Scientist: The target is the cAMP-binding domain of CRP or a regulatory subunit of cAMP-dependent protein kinases, from Eubacteriales.
Target sequence: MKNEIQFYKNELFENIKNNDVDTLLGCIKSFKKEYKKGETIYLEEDKIYYLGIIISGSVHMLKSDIWGNSSLFTFFGPGELFGESFAVQKNISSSVIFKASQDTKVLFLAATNIIHTCPNACAFHAQISTNLFNLLGIKNQKFLDKIEILSKASIREKLLAYISQLSQEQNSRYVHSPLSRLSLADYLNVNRSAMSRELSKMRDEGIIDFDKDTFIIR
Starting binder, the first parent: SIDELILYNLQLLFDSLFVIMKSFDDDSKVGKSMKKKVKKIFESFFKKYKDNKKIQKFLKKEYKKFFS

Folding the sequences together gives this model.
Amino acid sequence: MKNEIQFYKNELFENIKNNDVDTLLGCIKSFKKEYKKGETIYLEEDKIYYLGIIISGSVHMLKSDIWGNSSLFTFFGPGELFGESFAVQKNISSSVIFKASQDTKVLFLAATNIIHTCPNACAFHAQISTNLFNLLGIKNQKFLDKIEILSKASIREKLLAYISQLSQEQNSRYVHSPLSRLSLADYLNVNRSAMSRELSKMRDEGIIDFDKDTFIIR
Amino acid sequence: SIDELILYNLQLLFDSLFVIMKSFDDDSKVGKSMKKKVKKIFESFFKKYKDNKKIQKFLKKEYKKFFS
């Protein structure tokens, strides 16, 4: 299938032939699971043993405080990994929640079966462990994106940083935001009403335009 | 605080890299390659946070853990 071919190009499977990926996934007993919009994938303080690869849909990572309030820390789209930083360490409890932000299909892989050989996949242990190692070393970009936004002083600066990051990812002046207005305000750590007023002001000034979840950089 | 968020993410990153690296012998080709990559990652963060004493202290502690 076309999605199947794109799936095999995932960075976790770098330098592993498609037939060998299928053998590996069978050997480590990977599994797929579907979630409806709003379903929780991992609860706060769950011990996370499986990393997920998003086949379709999207996942939000929420960070909670001691008062029970949670905020959107980061988000993941198709082909991206989530939960791997917790799964590789096993026995650590996370202070984060992973929730499906739309109807989502996930491939789950046990981190221990990636790091340690299984009997039938010993030939691929070094390669997939190296791929995961490299992905962790590079994946810091979502952290850097969040830090850039938090470092901005104004709502306008945070919005422009977000839109610019999307523009670079999508290589376009017409950018789709994977976050709703409510989720975006949460992600930027700003008041939703104040954000809406600032968006309208920037549109009136001719800096941007927007319709629903689409932004246009003028 | 922003510093605490940075330290939280760096702790997760380096703890995860350490677990994977330790699944290979230090003398192996893969283990040596991973050590080289981690060293470059540390160098990048030492430079990025050169003016942040709290993060520098954390990085020095983690570096000793990897390269004692």
């Amino acid at each position: 299938m076309k999605n199947e071919i794109q799936f095999y190009k995932n960075e976790l499977f770098e330098n592993i032939k498609n037939n060998d990926v299928d053998t590996l996934l069978g050997c480590i007993k990977s599994f797929k699971k579907e979630y409806k919009k709003g379903e929780t994938i991992y609860l706060e303080e769950d011990k996370i043993y499986y990393l997920g690869i998003i086949i379709s849909g999207s996942v939000h990572m929420l960070k909670s405080d001691i008062w029970g309030n949670s905020s959107l820390f980061t988000f993941f789209g198709p082909g991206e990994l989530f939960g791997e930083s917790f799964a590789v360490q096993k026995n650590i409890s996370s202070s984060v929640i992973f929730k499906a932000s739309q109807d989502t299909k996930v491939l789950f892989l046990a981190a221990t079966n990636i790091i340690h050989t299984c009997p039938n996949a010993c030939a691929f242990h070094a390669q997939i462990s190296t791929n995961l190692f490299n992905l962790l070393g590079i994946k810091n970009q979502k952290f850097l994106d969040k830090i850039e936004i938090l470092s901005k002083a104004s709502i306008r600066e945070k919005l422009l940083a977000y839109i610019s990051q999307l523009s670079q990812e999508q290589n376009s002046r017409y950018v789709h935001s994977p976050l709703s207005r409510l989720s975006l305000a949460d992600y930027l750590n700003v008041n939703r009403s104040a954000m809406s007023r600032e968006l309208s002001k920037m549109r009136d000034e001719g800096i941007i335009d927007f319709d629903k979840d689409t932004f246009i950089i003028r | 605080s922003i510093d605490e968020l940075i330290l939280y993410n760096l702790q997760l990153l380096f703890d995860s890299l350490f677990v994977i690296m330790k699944s290979f012998d230090d003398d192996s080709k893969v283990g040596k390659s991973m050590k080289k990559k981690v060293k470059k990652i540390f160098e990048s963060f030492f430079k990025k946070y050169k003016d942040n004493k709290k993060i520098q202290k954390f990085l020095k502690k983690e570096y000793k853990k990897f390269f004692s």
Nothing here is measured in a lab: the structures are modelled, and each edit's effect is called from a structure prediction model's own score for the interface.
The first round joins two edits on the binder's helix 1, L5E/S16N. In short, what is the expected effect on binding?

Colleague: Expected to diminish binding, so the parent stays. L5 sits against the target's F73 and I147, and E5 keeps no steady contact there. S16 uses its side chain to hydrogen-bond both the backbone of the target's S85 and Q89; N16 keeps only the Q89 bond. A likely reason is that a charged side chain suits the greasy F73 and I147 poorly, though the two edits can't be separated.

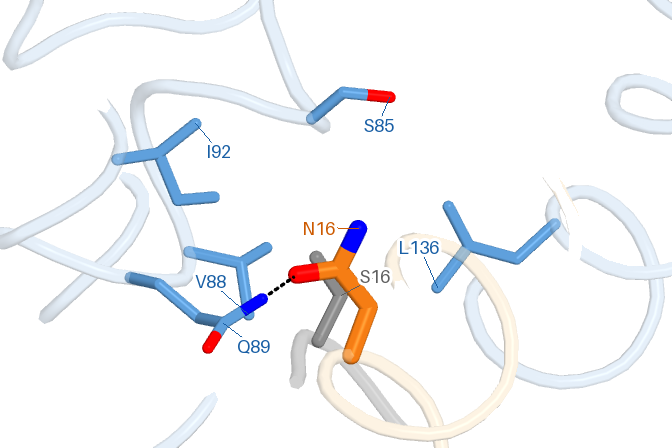
Close-up of S16N with the target's S85, V88, Q89, I92 and L136; the old side chain is gray, the new one orange and the target's residues blue. Each close-up shows one of several predicted models, with close polar atoms joined by dashes; the text counts only contacts that most of the models share.

Scientist: Next is N9V/L13F, also on helix 1. Can it be regarded as beneficial for engagement of the target?

Colleague: Yes, it is predicted to be beneficial, and it becomes the new parent. N9 touches only the target's F143, while V9 reaches F143, L144 and I147. L13 meets L136 alone; F13 meets L136, G137 and N140. Both new side chains are probably better matched to this largely nonpolar helical surface, but neither edit is tested alone.

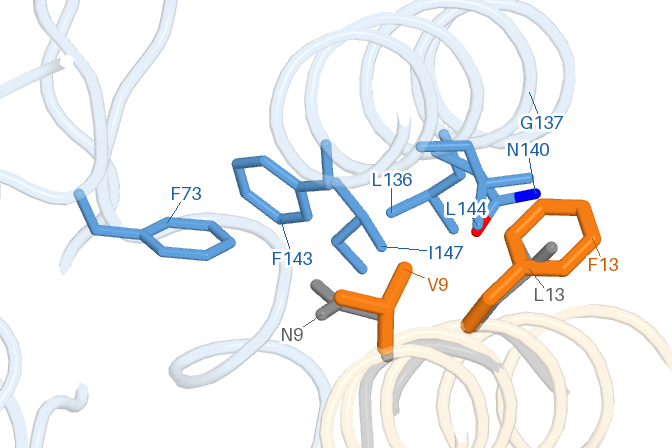
Close-up of N9V and L13F with the target's F73, L136, G137, N140, F143, L144 and I147.

Scientist: On that parent, I2T/F45K changes the start of helix 1 and a site on helix 2. Is predicted binding tightened or loosened?

Colleague: Loosened, by the look of it, and the parent stands. I2 lies on the target's I147, L150 and S151, whereas T2 has only a faint touch on I147. F45 rests on L144; K45 gives that up for a hydrogen bond to N140. The smaller, more polar T2 likely fills the greasy patch less well, but K45 may share the blame.

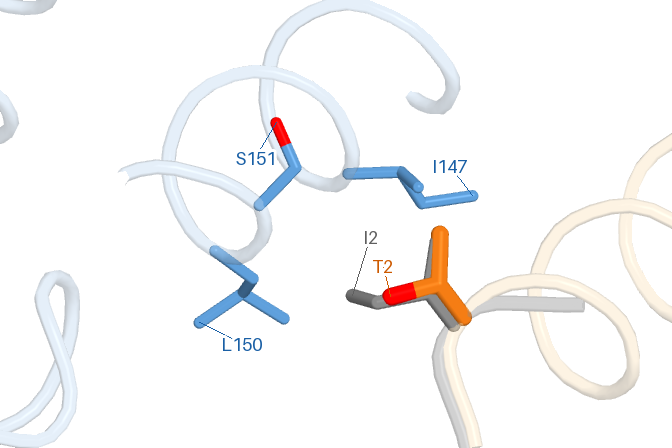
Close-up of I2T with the target's I147, L150 and S151.

Scientist: Now L12F/V19A, both on helix 1. Does this variant bind more tightly than the parent, according to the model?

Colleague: No, less tightly by prediction, so it is dropped. F12 keeps everything L12 has: the target's S85 and F86, plus a hydrogen bond from its own backbone to Q89. V19 sits on V88 and I115, and A19 hardly reaches either. The loss of side-chain bulk at 19 is a plausible cause, though F12 could also fit less well than its contacts suggest.

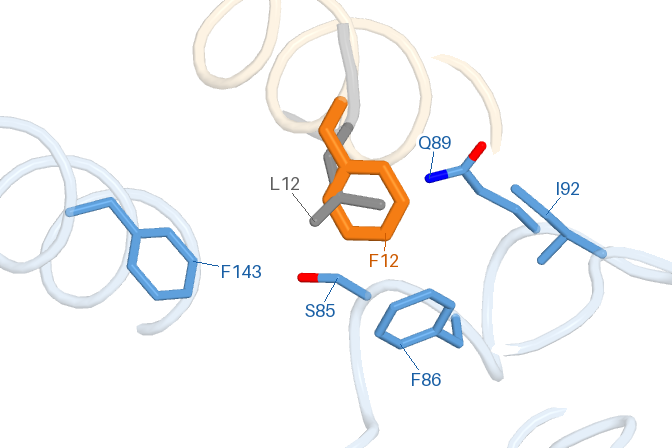
Close-up of L12F with the target's S85, F86, Q89, I92 and F143.

Scientist: A labmate thinks I2L/I20H, at two helix 1 sites, binds more poorly than the parent. Is that true?

Colleague: Your labmate is right as far as the model goes: the predicted drop is large, and the parent is kept. I20 is surrounded by the target's V88, I115, L132 and F133. H20 holds L132 and F133 and adds L136, but loses V88 and I115. L2 retains only a weak touch on L150. Putting a polar ring among nonpolar residues probably hurts, but L2 loses contacts too.

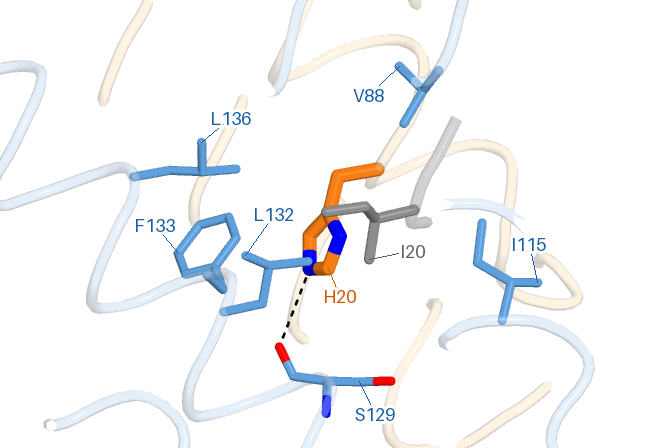
Close-up of I20H with the target's V88, I115, S129, L132, F133 and L136.

Scientist: The next round puts two larger aromatics on helix 2, V30Y/F45W. What is the expected effect?

Colleague: Expected to diminish binding strongly, so the parent remains. Locally the contacts look fine: Y30 rests on the target's A126, where V30 has only faint touches on A126 and T130, and W45 adds N140 to the L144 contact of F45. Elsewhere, I2 loses I147 and S151. Perhaps the extra bulk disturbs the fit, but the contacts don't settle it.

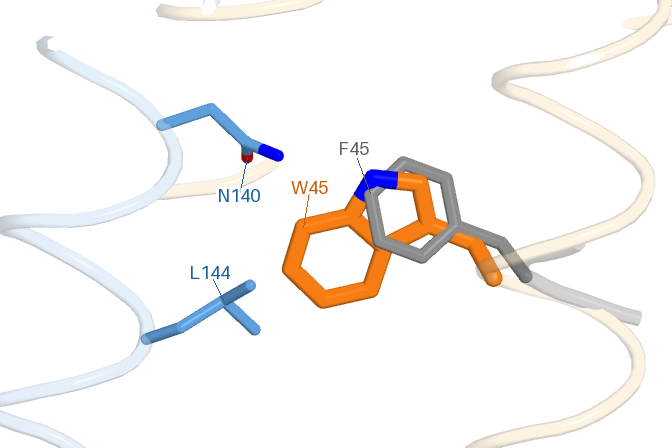
Close-up of F45W with the target's N140 and L144.

Scientist: Back on helix 1, L12M/L17R. Is it beneficial for engaging the target?

Colleague: No, it is predicted to be detrimental, and the parent holds. M12 keeps L12's contacts with S85, F86 and Q89, and adds the target's F143. L17 lies on F133 and L136, while R17 keeps only F133. A positive charge is probably a poor replacement for a leucine between those two nonpolar residues, although M12 isn't cleared.

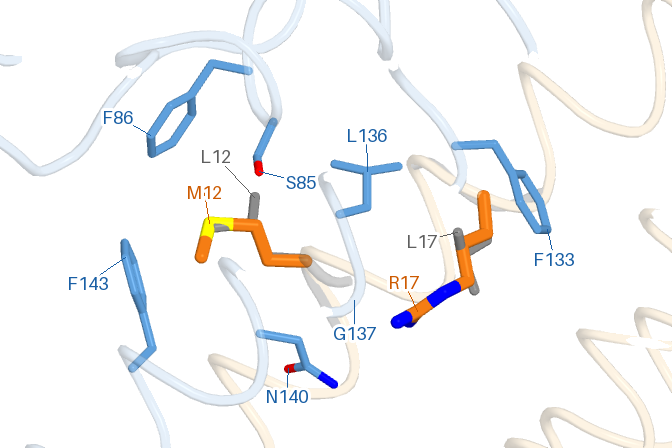
Close-up of L12M and L17R with the target's S85, F86, F133, L136, G137, N140 and F143.

Scientist: Then L5N/F13H, two polar replacements on helix 1. Does predicted binding tighten or loosen?

Colleague: It loosens, and by a lot; the parent is unchanged. H13 swaps F13's contacts with the target's L136, G137 and N140 for K139, F143 and a hydrogen bond to S85. N5 trades I147 for F73. The whole binder also shifts in the model, so the loss can't be pinned to one site. Swapping nonpolar side chains for polar ones likely weakens its hold on this surface.

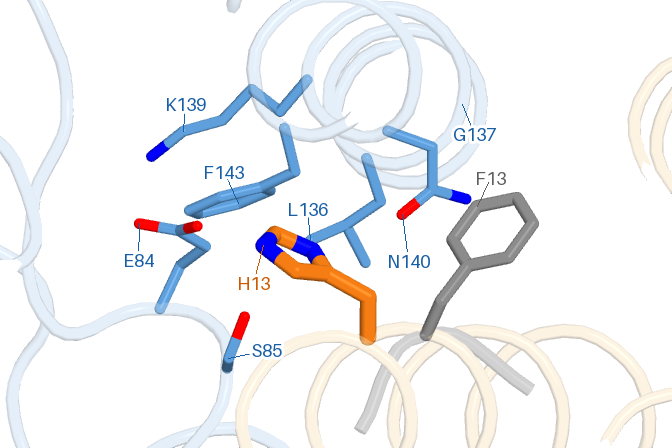
Close-up of F13H with the target's E84, S85, L136, G137, K139, N140 and F143.

Scientist: The following edits are V9L on helix 1 and M34Y on helix 2. Does V9L/M34Y bind more tightly than the parent?

Colleague: No, far less tightly by prediction, so V9 and M34 stay. L9 keeps the target's F143 and I147 but loses L144. Y34 gains hydrogen bonds to T130 and to the backbone of S129 and T130, yet gives up F133. Losing that nonpolar contact may outweigh the new polar ones, but V9L could contribute as well.

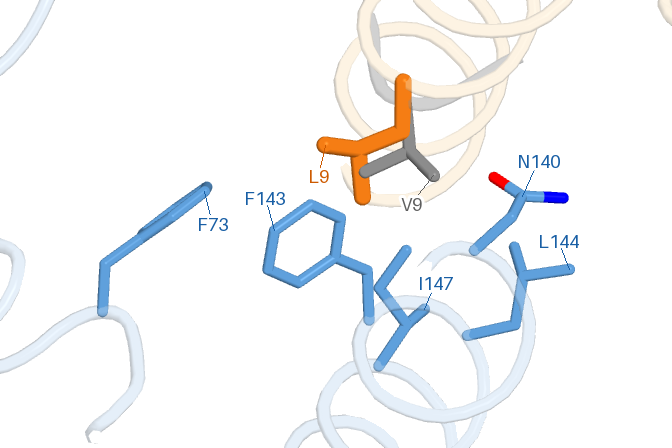
Close-up of V9L with the target's F73, N140, F143, L144 and I147.

Scientist: I also hear the claim that F24Y/V38F, in the loop and on helix 2, binds more poorly than the parent. Would you agree?

Colleague: I would; the model expects much poorer binding, and the parent stays. Y24 keeps F24's contacts with the target's A126 and S129 and adds hydrogen bonds to H125 and S129. F38 still rests on F133, as V38 does. The direct contacts therefore don't explain the fall. F13 does lose G137 elsewhere, and the larger F38 might be crowding its surroundings.

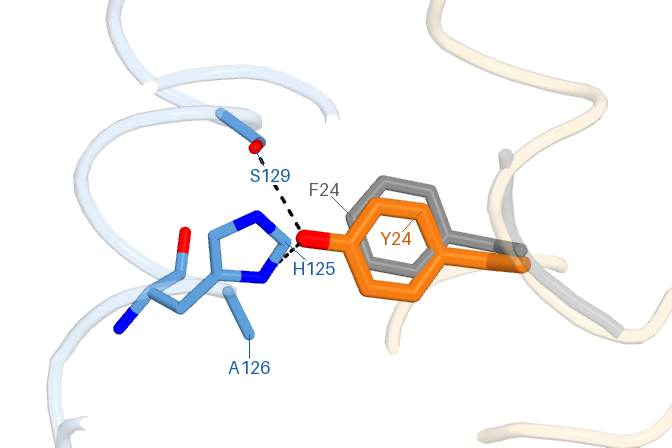
Close-up of F24Y with the target's H125, A126 and S129.

Scientist: Two neighbours on helix 2 change next, M34F/K37L. What effect is expected?

Colleague: A large loss of predicted binding, so the parent is retained. F34 keeps the target's F133 but drops T130. L37 also stays on F133, but cannot make the hydrogen bond that K37 has with N134. That missing polar partner is a reasonable suspect, with M34F a possible accomplice.

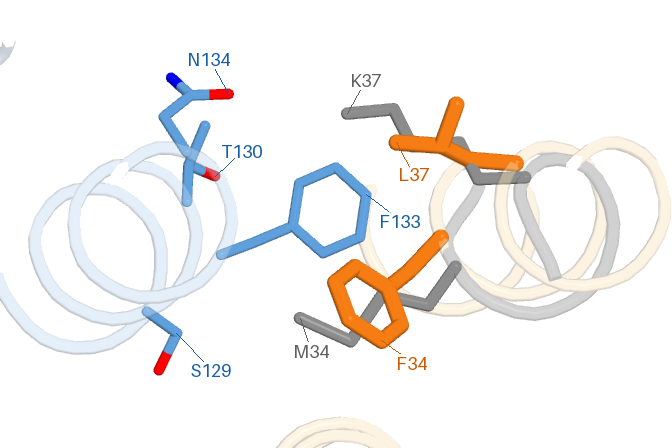
Close-up of M34F and K37L with the target's S129, T130, F133 and N134.

Scientist: F24Y returns in a new pairing, S16Q/F24Y. Can this one be regarded as beneficial?

Colleague: No, it is predicted to be detrimental, and the parent stands. Q16 touches the target's F86 and L136 but loses both of S16's hydrogen bonds, to Q89 and to the backbone of S85. Y24 again gains hydrogen bonds, to S129 and the backbone of H125. L12 also loses its contacts with S85, F86 and Q89. The longer Q16 may be too big for the spot that S16 occupies.

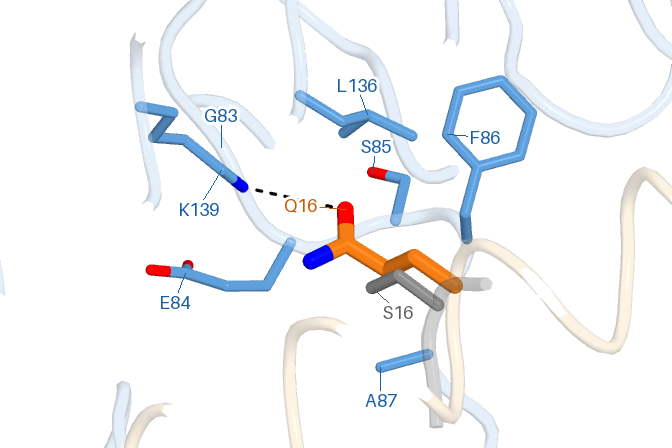
Close-up of S16Q with the target's G83, E84, S85, F86, A87, L136 and K139.

Scientist: Now two arginines on helix 2, K37R/F45R. Is predicted binding tightened or loosened?

Colleague: Loosened, it seems, so neither is carried forward. R37 reproduces K37's contacts, F133 and the hydrogen bond to N134. R45 exchanges F45's contact with the target's L144 for a hydrogen bond to N140. Losing an aromatic from a nonpolar contact is the likelier cause, though R37 isn't tested separately.

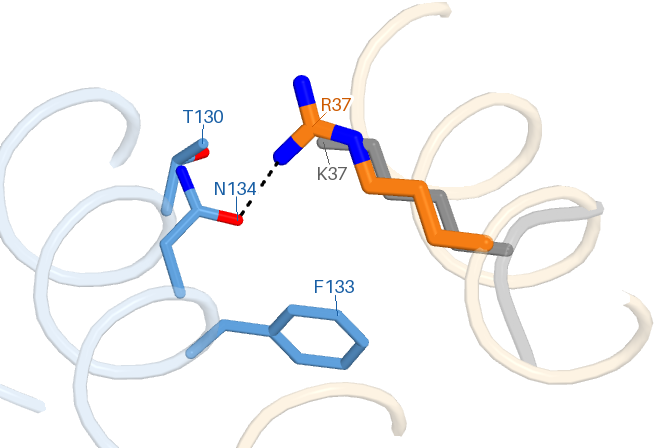
Close-up of K37R with the target's T130, F133 and N134.

Scientist: Then L12I/F13V, side by side on helix 1. Does it bind more tightly than the parent?

Colleague: No, much less tightly by prediction; the parent keeps its place. I12 preserves L12's contacts with S85, F86 and Q89. V13, however, loses the target's L136, G137 and N140 and touches F143 instead. V13 is probably too small to cover what F13 covers, though I12 can't be ruled out.

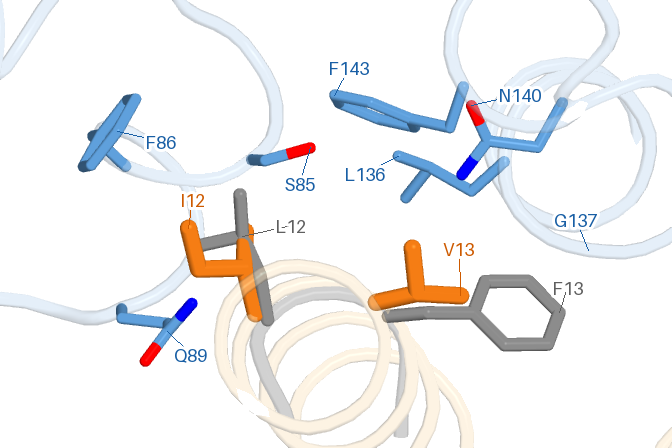
Close-up of L12I and F13V with the target's S85, F86, Q89, L136, G137, N140 and F143.

Scientist: Someone in my group expects L5Q/I6V, also on helix 1, to bind more poorly than the parent. Is that so?

Colleague: No, predicted binding is comparable, and with no gain the parent stays. Q5 and V6 both still rest on the target's I147, just as L5 and I6 do. The retained contacts fit the flat result. Uncharged Q5 seems tolerable in this pairing.

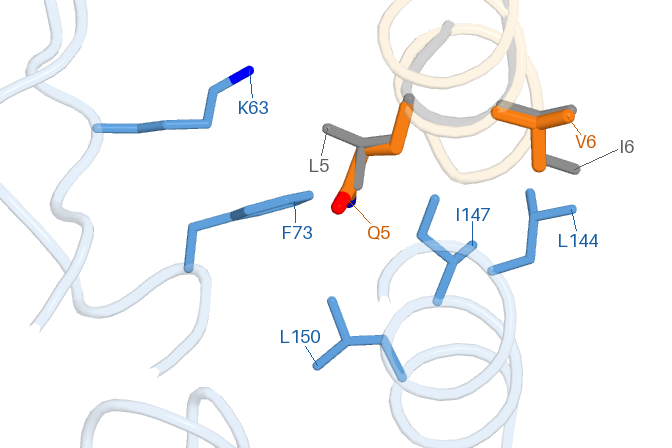
Close-up of L5Q and I6V with the target's K63, F73, L144, I147 and L150.

Scientist: The next pair is D15S on helix 1 and K37Y on helix 2. What is the expected effect of D15S/K37Y?

Colleague: Expected to diminish binding, so the parent remains. S15 still touches the target's Q89, as D15 does. Y37 stays on F133 but loses K37's hydrogen bond to N134. That loss may explain the result, while the missing negative charge at 15 is another possibility.

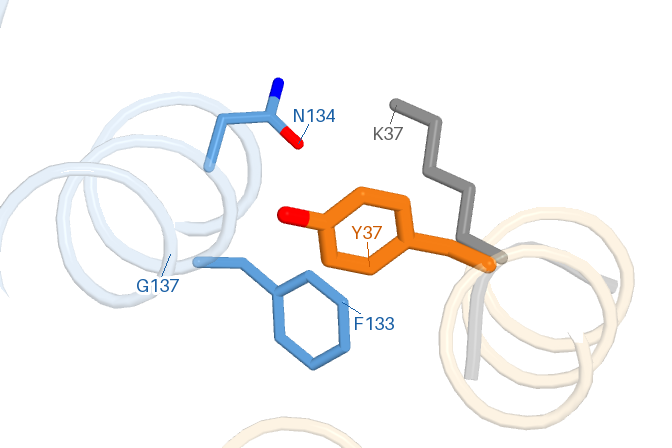
Close-up of K37Y with the target's F133, N134 and G137.

Scientist: Two tyrosines lose their hydroxyls next, Y8F on helix 1 and Y49F on helix 2. Is Y8F/Y49F beneficial?

Colleague: No, it is predicted to be detrimental, and both tyrosines stay. In the parent, Y8 only grazes the target's K63, F86 and V96; F8 sits more firmly on K63. Y49 grazes L144, and F49 has no steady contact. The direct contacts don't clearly account for the loss, though missing hydroxyls may matter.

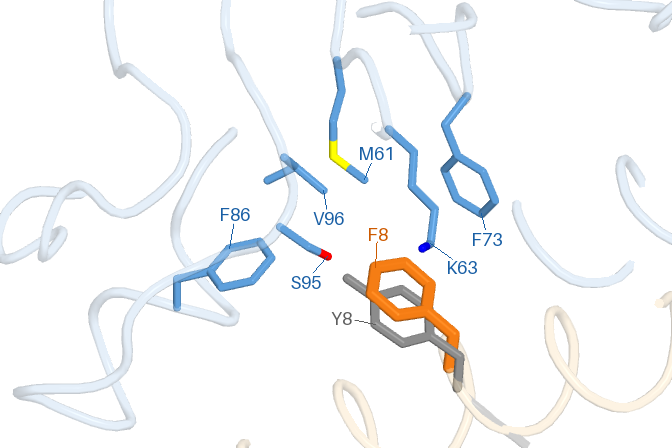
Close-up of Y8F with the target's M61, K63, F73, F86, S95 and V96.

Scientist: And I6D on helix 1 with I41Y on helix 2: does I6D/I41Y tighten or loosen predicted binding?

Colleague: Tightened, by the look of it, and it becomes the new parent. D6 still touches the target's I147, as I6 does. I41 has no steady contact, while Y41 just reaches G137. L5 also picks up K63, but S16 and V19 both lose V88. These changes don't really explain the gain, and the two edits aren't separated.

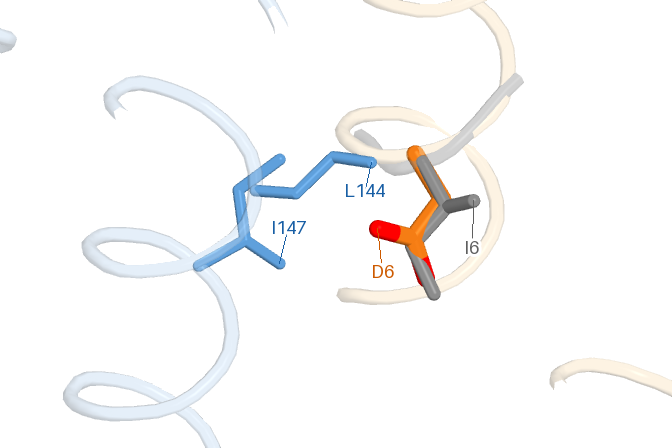
Close-up of I6D with the target's L144 and I147.

Scientist: Which design stands as the overall best, then?

Colleague: This last parent, which carries N9V, L13F, I6D and I41Y. It is predicted to bind far better than the starting design, and its modelled interface is confident.
Final binder: SIDELDLYVLQLFFDSLFVIMKSFDDDSKVGKSMKKKVKKYFESFFKKYKDNKKIQKFLKKEYKKFFS

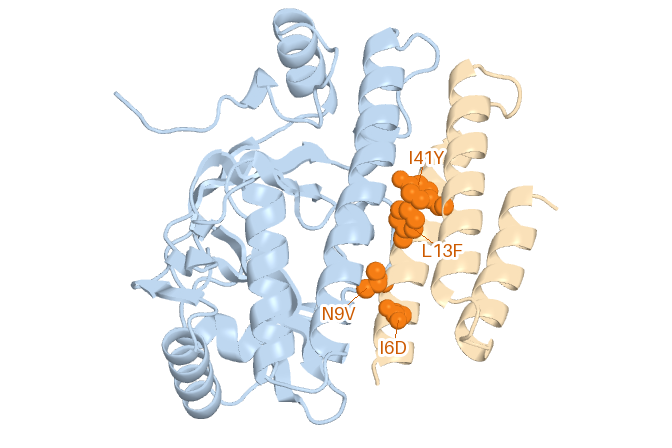
The whole final complex, with the target pale blue, the binder pale orange and the side chains that differ from the start, at 6, 9, 13 and 41, as orange spheres.

Scientist: So what does this target want from a binder?

Colleague: The predictions favor a mostly nonpolar face on helix 1. I2, V9, L12, F13, L17 and I20 carry much of it, lying against target residues such as F86, F133, L136, F143 and I147. Size and shape seem to matter as well as greasiness: every replacement tried at 2, 12 and 20 sits in a losing pair, and so do L9, H13 and V13.

Polar side chains have their places. S16 is best left small, since both N16 and Q16 come with losses and fewer hydrogen bonds. K37 pairs contact on F133 with a hydrogen bond to N134; L37 and Y37 lose that bond, and even R37, which keeps it, falls in a losing pair. On helix 2, F45 is favored over K, R or W, and M34 over F or Y.

Avoid placing charge or polarity in the nonpolar core of the interface, and don't assume that added bulk or an extra hydrogen bond helps: F24Y gains bonds in both its rounds, and both are predicted losses. Position 5 tolerates Q in one pairing, but E and N appear in losing ones. D6 shows that an acid can be accepted beside I147, at least together with Y41. Almost all of this comes from paired edits, so single-edit tests would be the way to assign credit.